Interviewer: The starting design is a nanobody against an AraC family transcriptional regulator from Eubacteriales, possibly just one domain of it.

Target: MRNFYVLATALDYIENNICNNFSLDVVAKVCSSSLSNLHKLFSYAFGYSIKDYIQRRRHSLACHDLVTTKMSILDIAIKYQYNSHEVFIRAFKKLRGESPSTYRKNHSLPNLYQS

Starting nanobody: QVQLVESGGGLVQPGGRLRLSCAASGFTYKIYLTQWYRQSPGTERELVAAIISIGGLTDYGDSVKGRFTISRDNAKTTVYLEMNSLKPEDTATYYCSALDGNKFYWGRGTQVTVSS

Structure prediction before any mutation:
């Protein structure tokens, strides 16, 4: 039960701060747990690290913004705390297989995929 | 205003079943942890079940494992506790609790009485 609570508290903090700059040490402090324990719990629960969890969540939200808003690629990168426009593009291609602008073009079809 | 409202309690015979509901409203953030606790007069509160919304992770107290099931609806506004094979020992006030912003919120409770 203690580790279940730690995981839940970490998720609560991360999701409520997903667009903010925060360190993993802060997450560990909020959970009254070690960063080592958090890494272990995220690997157990999701099959990937806490860093990968954050990256996947930011990627998913960026995809949503790309198709539902007119935000520039730069503004989306800033919103989700990427160090640069170029870092965002590289990370996006690694996870999705296409650039953010190509993804927007291909998935913003009128009246078919509007959420 | 944050609010948790439990319902579905009542009187049931041993071996019976009940479904409790916990409806949440007024929360600023998404709720990622919901728990059910119970308390009998003269005893401490006991954790019954918990659910983390992401990944569908659940946990149960030893006394209810295999008999009770916690779940969420698709709209993610209501959490349920399905109680099967009820025993007199399950007689208690059942409380819903949710974590929001590193603070736990509690409902008023719903009474479950298991007796002949």
């Amino acid at each position: 039960m203690r580790n279940f609570y730690v995981l839940a508290t970490a998720l609560d903090y991360i999701e409520n701060n997903i667009c903010n700059n925060f360190s993993l040490d802060v997450v560990a402090k909020v959970c009254s747990s070690s960063l080592s324990n958090l890494h272990k719990l995220f690997s157990y629960a999701f099959g990937y690290s806490i860093k990968d969890y954050i990256q996947r969540r930011r990627h998913s939200l960026a995809c949503h913004d790309l198709v539902t808003t007119k935000m520039s690629i730069l503004d989306i990168a800033i919103k989700y705390q990427y160090n640069s426009h170029e870092v965002f593009i590289r990370a996006f291609k690694k996870l999705r297989g296409e650039s953010p602008s190509t993804y927007r073009k291909n998935h913003s079809l009128p009246n078919l995929y509007q959420s | 205003q944050v609010q948790l409202v439990e319902s579905g309690g009542g009187l049931v015979q041993p071996g019976g079943r009940l479904r409790l509901s916990c409806a949440a409203s007024g929360f600023t953030y998404k709720i990622y942890l919901t728990q059910w606790y119970r308390q009998s007069p003269g005893t401490e509160r006991e954790l019954v079940a918990a659910i983390i919304s992401i990944g569908g992770l659940t946990d149960y107290g030893d006394s209810v494992k295999g008999r009770f099931t916690i779940s969420r609806d698709n709209a993610k506004t209501t959490v349920y506790l399905e109680m099967n094979s009820l025993k007199p020992e399950d007689t208690a006030t059942y409380y819903c609790s949710a974590l929001d912003g590193n603070k736990f919120y509690w409902g008023r409770g719903t009474q479950v009485t298991v007796s002949s």

With residues numbered sequentially along each chain, how does it sit?

Designer: It lies against the target's N-terminal helix. The binder's L33 in CDR1 and A50, I52, L57 and D59 in CDR2 gather around target F4, with L47 and D59 against target M1. Binder I54 reaches target L11 and F46, while Y32 and Y29 meet target E15 and N16, respectively. In CDR3, L99, D100 and G101 lie by target D12. All structures and effects here are computational predictions, assessed at the interface and not measured.

Interviewer: What does A50T/D59Y do?

Designer: Predicted binding is reduced, so the start remains the reference, the best design so far. Both CDR2 residues lie against target F4 in the reference, with D59 also touching target M1. The mutant has no reliable pose. Larger side chains may crowd this spot, but either could be responsible.

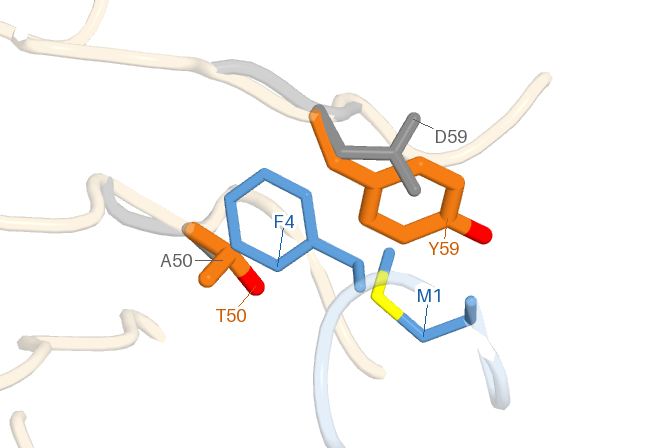
A50T/D59Y is laid onto the reference pose near target M1 and F4, with old side chains gray, new ones orange and target residues blue. The close-ups each come from a single predicted structure, whose polar contacts are dashed; only those that persist from model to model count as bonds in the text.

Interviewer: And K30R/G101N?

Designer: Computed binding goes up, and this becomes the reference. In CDR3, N101 keeps the glycine's backbone hydrogen bond to target D12 and adds contact with target N16, a plausible source of the gain. In CDR1, K30 only grazes target D12, while R30 sits near the like charge of target R57. Binder L57 also leaves target F4. The two mutations' contributions can't be separated.

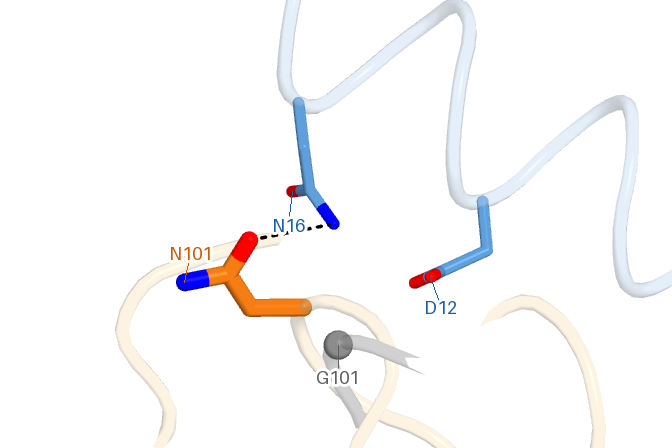
G101N is shown with target D12 and N16.

Interviewer: How does Y32L/L99G compare?

Designer: It scores below the reference. In CDR1, Y32 rests on target L11 and E15 and hydrogen-bonds to E15, whereas leucine settles against target D12. Glycine at 99 gives up the leucine's contact with D12, and binder N101 loses its hold on target D12 and N16. CDR2 picks up some contacts, apparently too little to compensate.

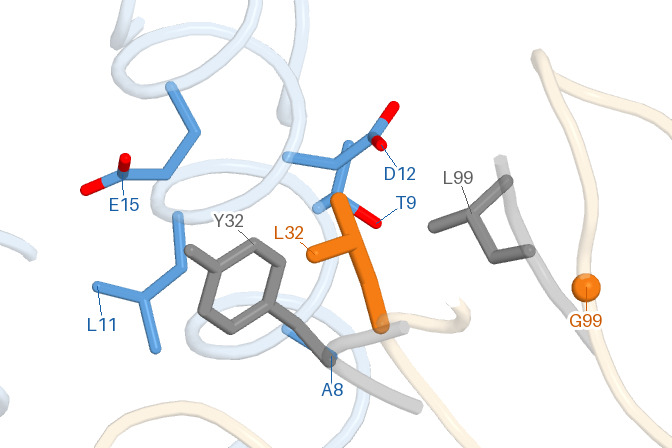
Y32L/L99G is shown with target A8, L11, D12 and E15.

Interviewer: What about N101D alone?

Designer: Predicted affinity is lower. The asparagine bonds through its backbone to target D12 and touches target N16, but with aspartate the complex can't be placed with confidence. Since the two are nearly the same shape, the likely trouble is a negative charge beside the acidic D12.

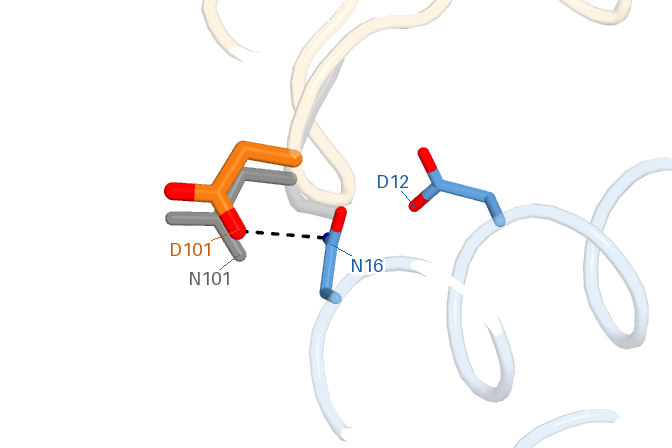
N101D is shown with target D12 and N16.

Interviewer: What happens with Y32W/L33R?

Designer: Computed binding goes down sharply. The reference has Y32 against target L11 and E15, and L33 against target F4 and A8. No dependable pose emerges for the mutant. Arginine would bring charge onto a nonpolar patch and tryptophan would need more room, so either may be at fault.

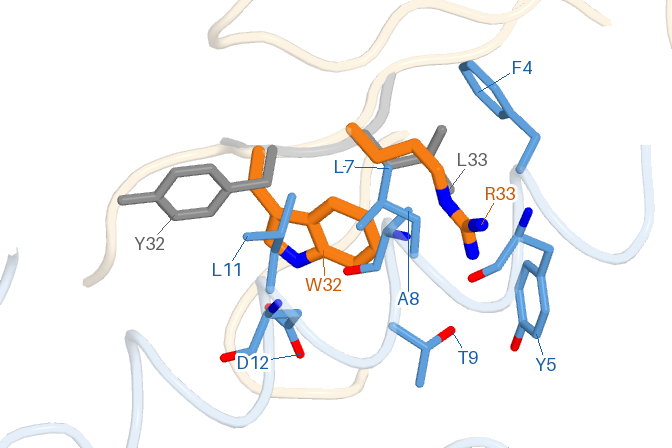
Y32W/L33R is laid onto the reference pose near target F4, A8, L11 and D12.

Interviewer: And the smaller side chains of L33T/I52V?

Designer: That pair is predicted to diminish binding. Binder L33 and I52 both cover target F4 and A8, and I52 also reaches target L7. The mutant's placement is uncertain, but shortening both and adding a hydroxyl could leave this hydrophobic surface poorly covered.

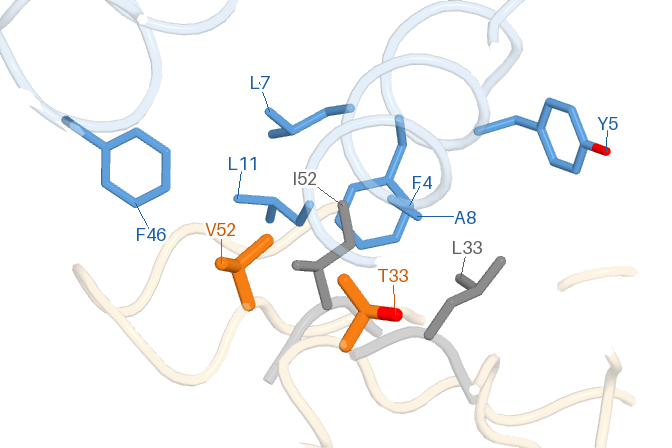
L33T/I52V is shown with target F4, L7 and A8.

Interviewer: What does D100A/N102G do in CDR3?

Designer: Predicted binding is improved, and both mutations join the reference. Position 100 hardly touches the target before or after, and G102 retains the asparagine's backbone hydrogen bond to target D12. Elsewhere, binder Y32 loses its hydrogen bond to target E15 but meets D12, while binder I54 and L57 gain contact with target L11 and F4, respectively. Removing an acid near D12 may ease repulsion, though neither mutation is assessed alone.

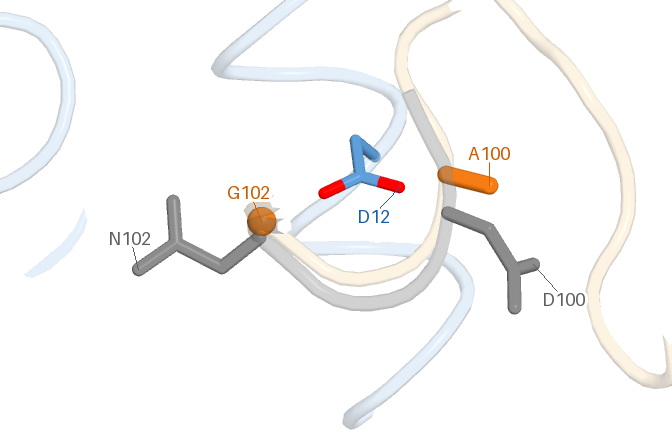
D100A/N102G is shown with target D12.

Interviewer: How about L33I?

Designer: This mutant scores below the reference. Isoleucine touches target F4 and A8 just as leucine does, so the contacts don't explain the drop. Branching closer to the backbone may make for a poorer fit.

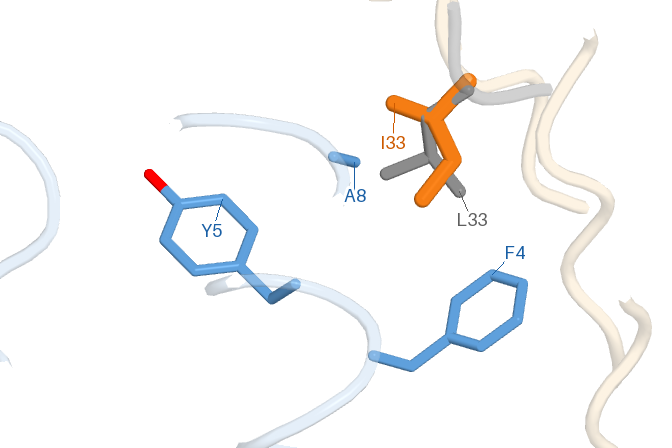
L33I is shown with target F4, Y5 and A8.

Interviewer: And L33Q/A50G?

Designer: Predicted affinity is much lower. Binder L33 and A50 both press on target F4 in the reference, and the mutant finds no convincing pose. A polar amide at one position and a missing methyl at the other probably deprive that ring of nonpolar neighbours.

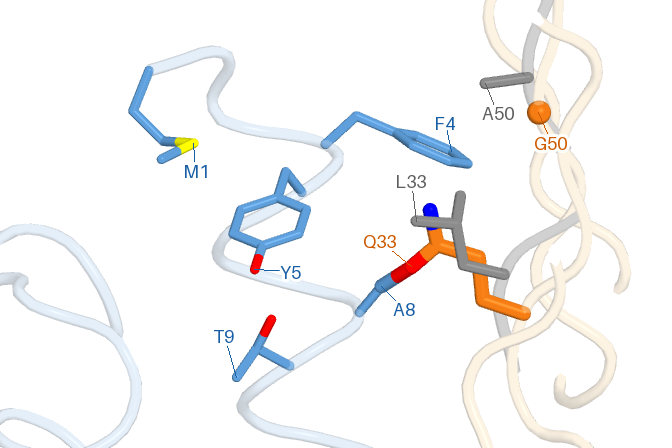
L33Q/A50G is shown with target F4, Y5 and A8.

Interviewer: What does a tryptophan do in CDR2, with I51W?

Designer: Predicted binding is essentially unchanged, and the reference keeps I51. Either side chain only brushes target F4, which probably explains why the bulk matters so little. Nearby, binder I54 gains contact with target E15, and binder L57 loses it with target A45.

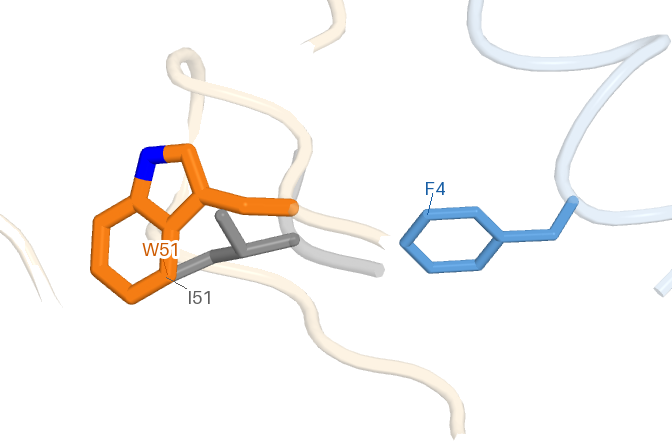
I51W is shown with target F4.

Interviewer: What about L99D?

Designer: Computed binding goes down a long way. In the reference, this CDR3 leucine lies against target A8 and D12, and without it the pose is unresolved. Aspartate would both remove nonpolar packing and bring a negative charge up to D12.

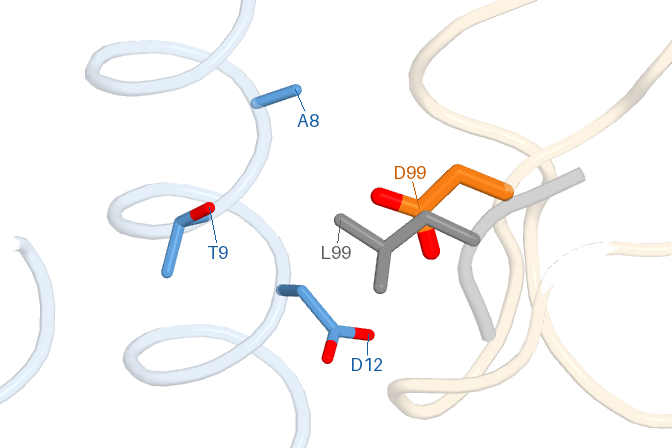
L99D is shown with target A8, T9 and D12.

Interviewer: How does Y32R/I52L fare?

Designer: It scores far below the reference. R32 keeps the tyrosine's contacts with target D12 and E15 and adds a salt bridge to D12, while L52 touches target F4, L7 and A8 as isoleucine does. Binder N101 loses target N16, and binder R30 moves away from target R57. These changes don't readily explain so large a fall, but a new salt bridge is evidently no guarantee of a predicted gain.

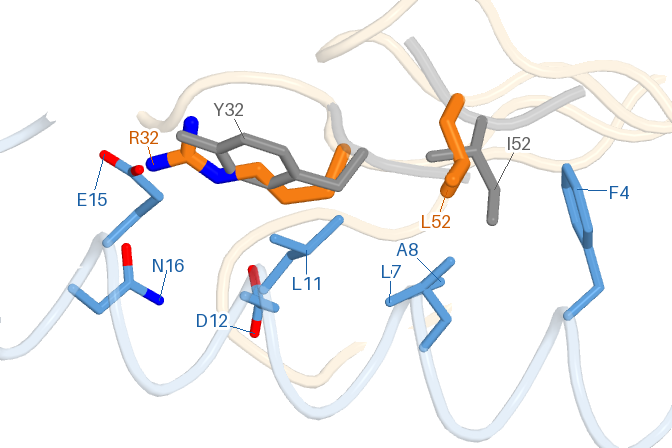
Y32R/I52L is shown with target F4, L7, A8, D12 and E15.

Interviewer: And L33V?

Designer: Predicted binding is greatly reduced. Valine still touches target A8 but no longer reaches F4. The surrounding contacts shift too, with binder L57 leaving target F4 and binder Y32 leaving target D12. Taken with L33I, this suggests that the position needs both leucine's reach and its shape.

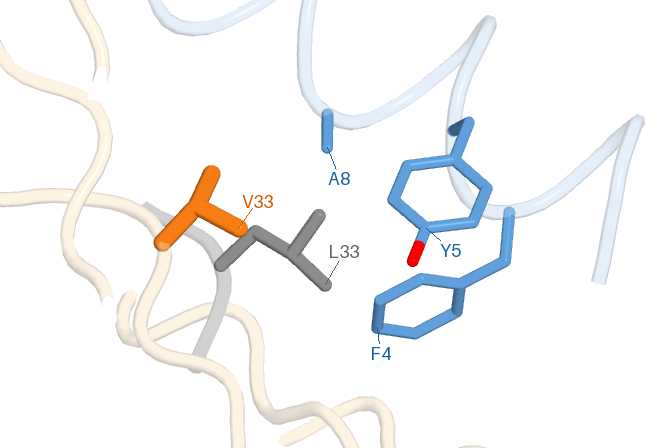
L33V is shown with target F4, Y5 and A8.

Interviewer: What comes of L99I/G102N?

Designer: The pair is predicted to diminish binding severely. In the reference, L99 meets target A8 and D12, and G102 bonds to D12 through its backbone. The mutant yields no trustworthy pose. Earlier designs accommodate N102, which casts some suspicion on the isoleucine, but the loop around it has changed since.

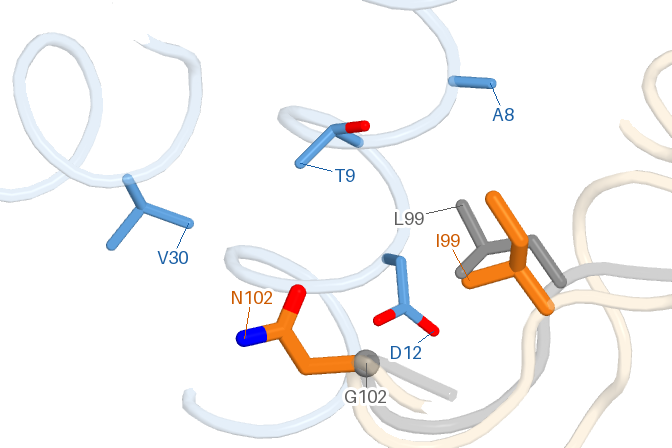
L99I/G102N is shown with target A8, T9 and D12.

Interviewer: What about Y32I?

Designer: It is predicted to boost binding greatly, and it becomes the reference. Where tyrosine touches target D12 and E15, isoleucine also reaches A8 and L11. Binder R30 now forms a salt bridge with target E15 and a backbone hydrogen bond to N16, and binder I54 meets E15, although binder L57 leaves target F4 and A45. A compact, branched side chain seems to nestle against the helix and let CDR1 close in.

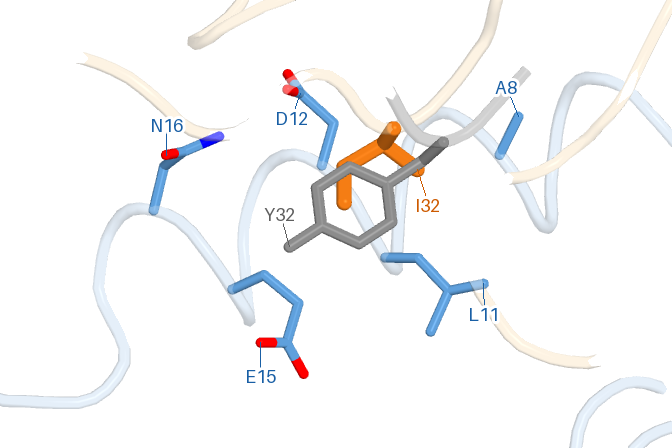
Y32I is shown with target A8, L11, D12, E15 and N16.

Interviewer: And I32G/T58L?

Designer: Computed binding goes down. Glycine keeps none of the isoleucine's steady contacts, binder R30 loses its bonds to target E15 and N16, and binder Y29 leaves N16. New contacts, including a hydrogen bond from binder Y37 to target Y5, don't make up for it. Position 58 in CDR2 only skims target F4 either way, so the glycine is the likelier cause.

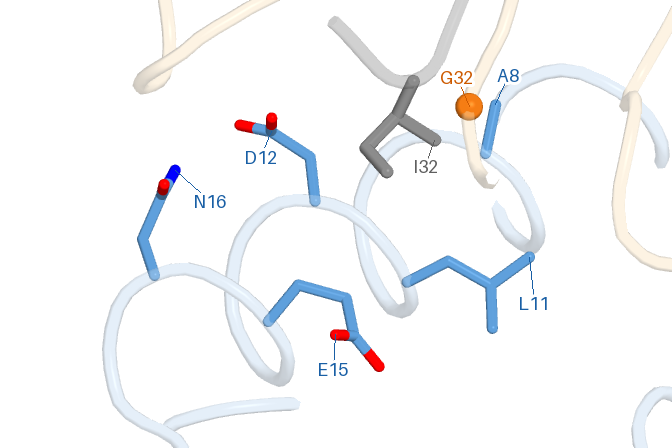
I32G is shown with target A8, L11, D12, E15 and N16.

Interviewer: What does I52L/I54L do?

Designer: Predicted affinity is far lower. L52 retains target F4, L7 and A8, but where I54 sits against target L11, E15 and F46, leucine makes only glancing contact with L11, F46 and Y53. Binder Y29 and R30 also lose their hold on target N16. Looser packing at 54 may be the cause, though I52L appears in both this mutant and Y32R/I52L, so it stays under suspicion.

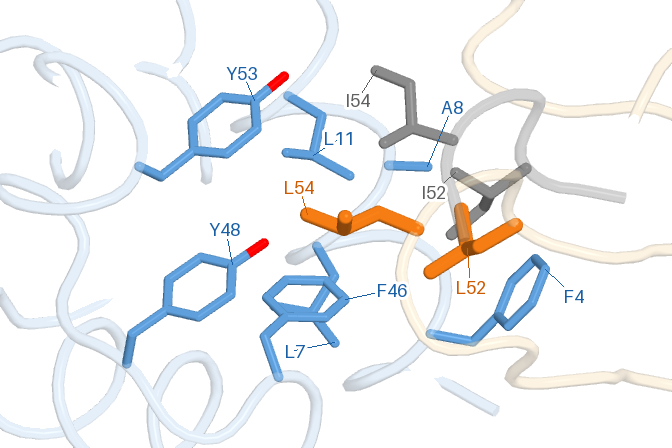
I52L/I54L is shown with target F4, L7, A8, L11, F46 and Y53.

Interviewer: Which design is best overall?

Designer: The one carrying K30R/Y32I/D100A/G101N/N102G. It scores far above the start, and its predicted interface is confident.

Final nanobody: QVQLVESGGGLVQPGGRLRLSCAASGFTYRIILTQWYRQSPGTERELVAAIISIGGLTDYGDSVKGRFTISRDNAKTTVYLEMNSLKPEDTATYYCSALANGKFYWGRGTQVTVSS

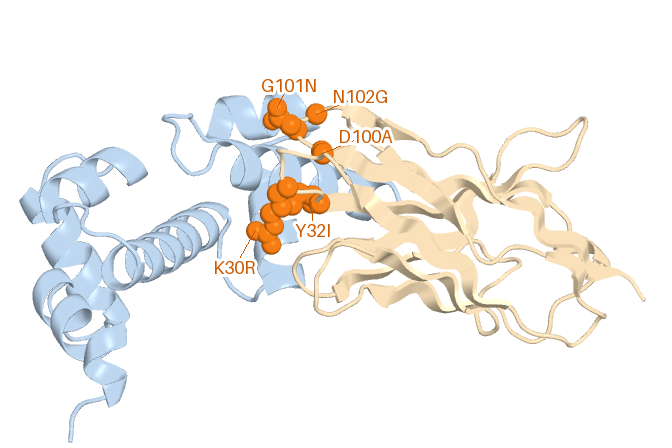
The final complex is shown with the target in pale blue, the binder in pale orange and the side chains that differ from the start as orange spheres.

Interviewer: So what does this target want from a binder?

Designer: The predictions favor closely fitted aliphatic side chains over target F4, L7, A8, L11 and F46. On the binder, that means isoleucine at 32, the clearest single gain, and leucine at 33, where even similar residues do worse. They also favor keeping A50, I52 and I54, though those change only in paired mutations.

Along the helix's polar stretch, the best design uses binder R30 against target E15 and N16, L99 against target D12, and the backbones of N101 and G102 to hydrogen-bond with D12. The predictions favor a neutral CDR3 here, so avoid acids at 99 and 101, and probably at 100. Also avoid shortening or adding polarity to the side chains that cover target F4, and don't assume leucine and isoleucine are interchangeable in the predicted fit.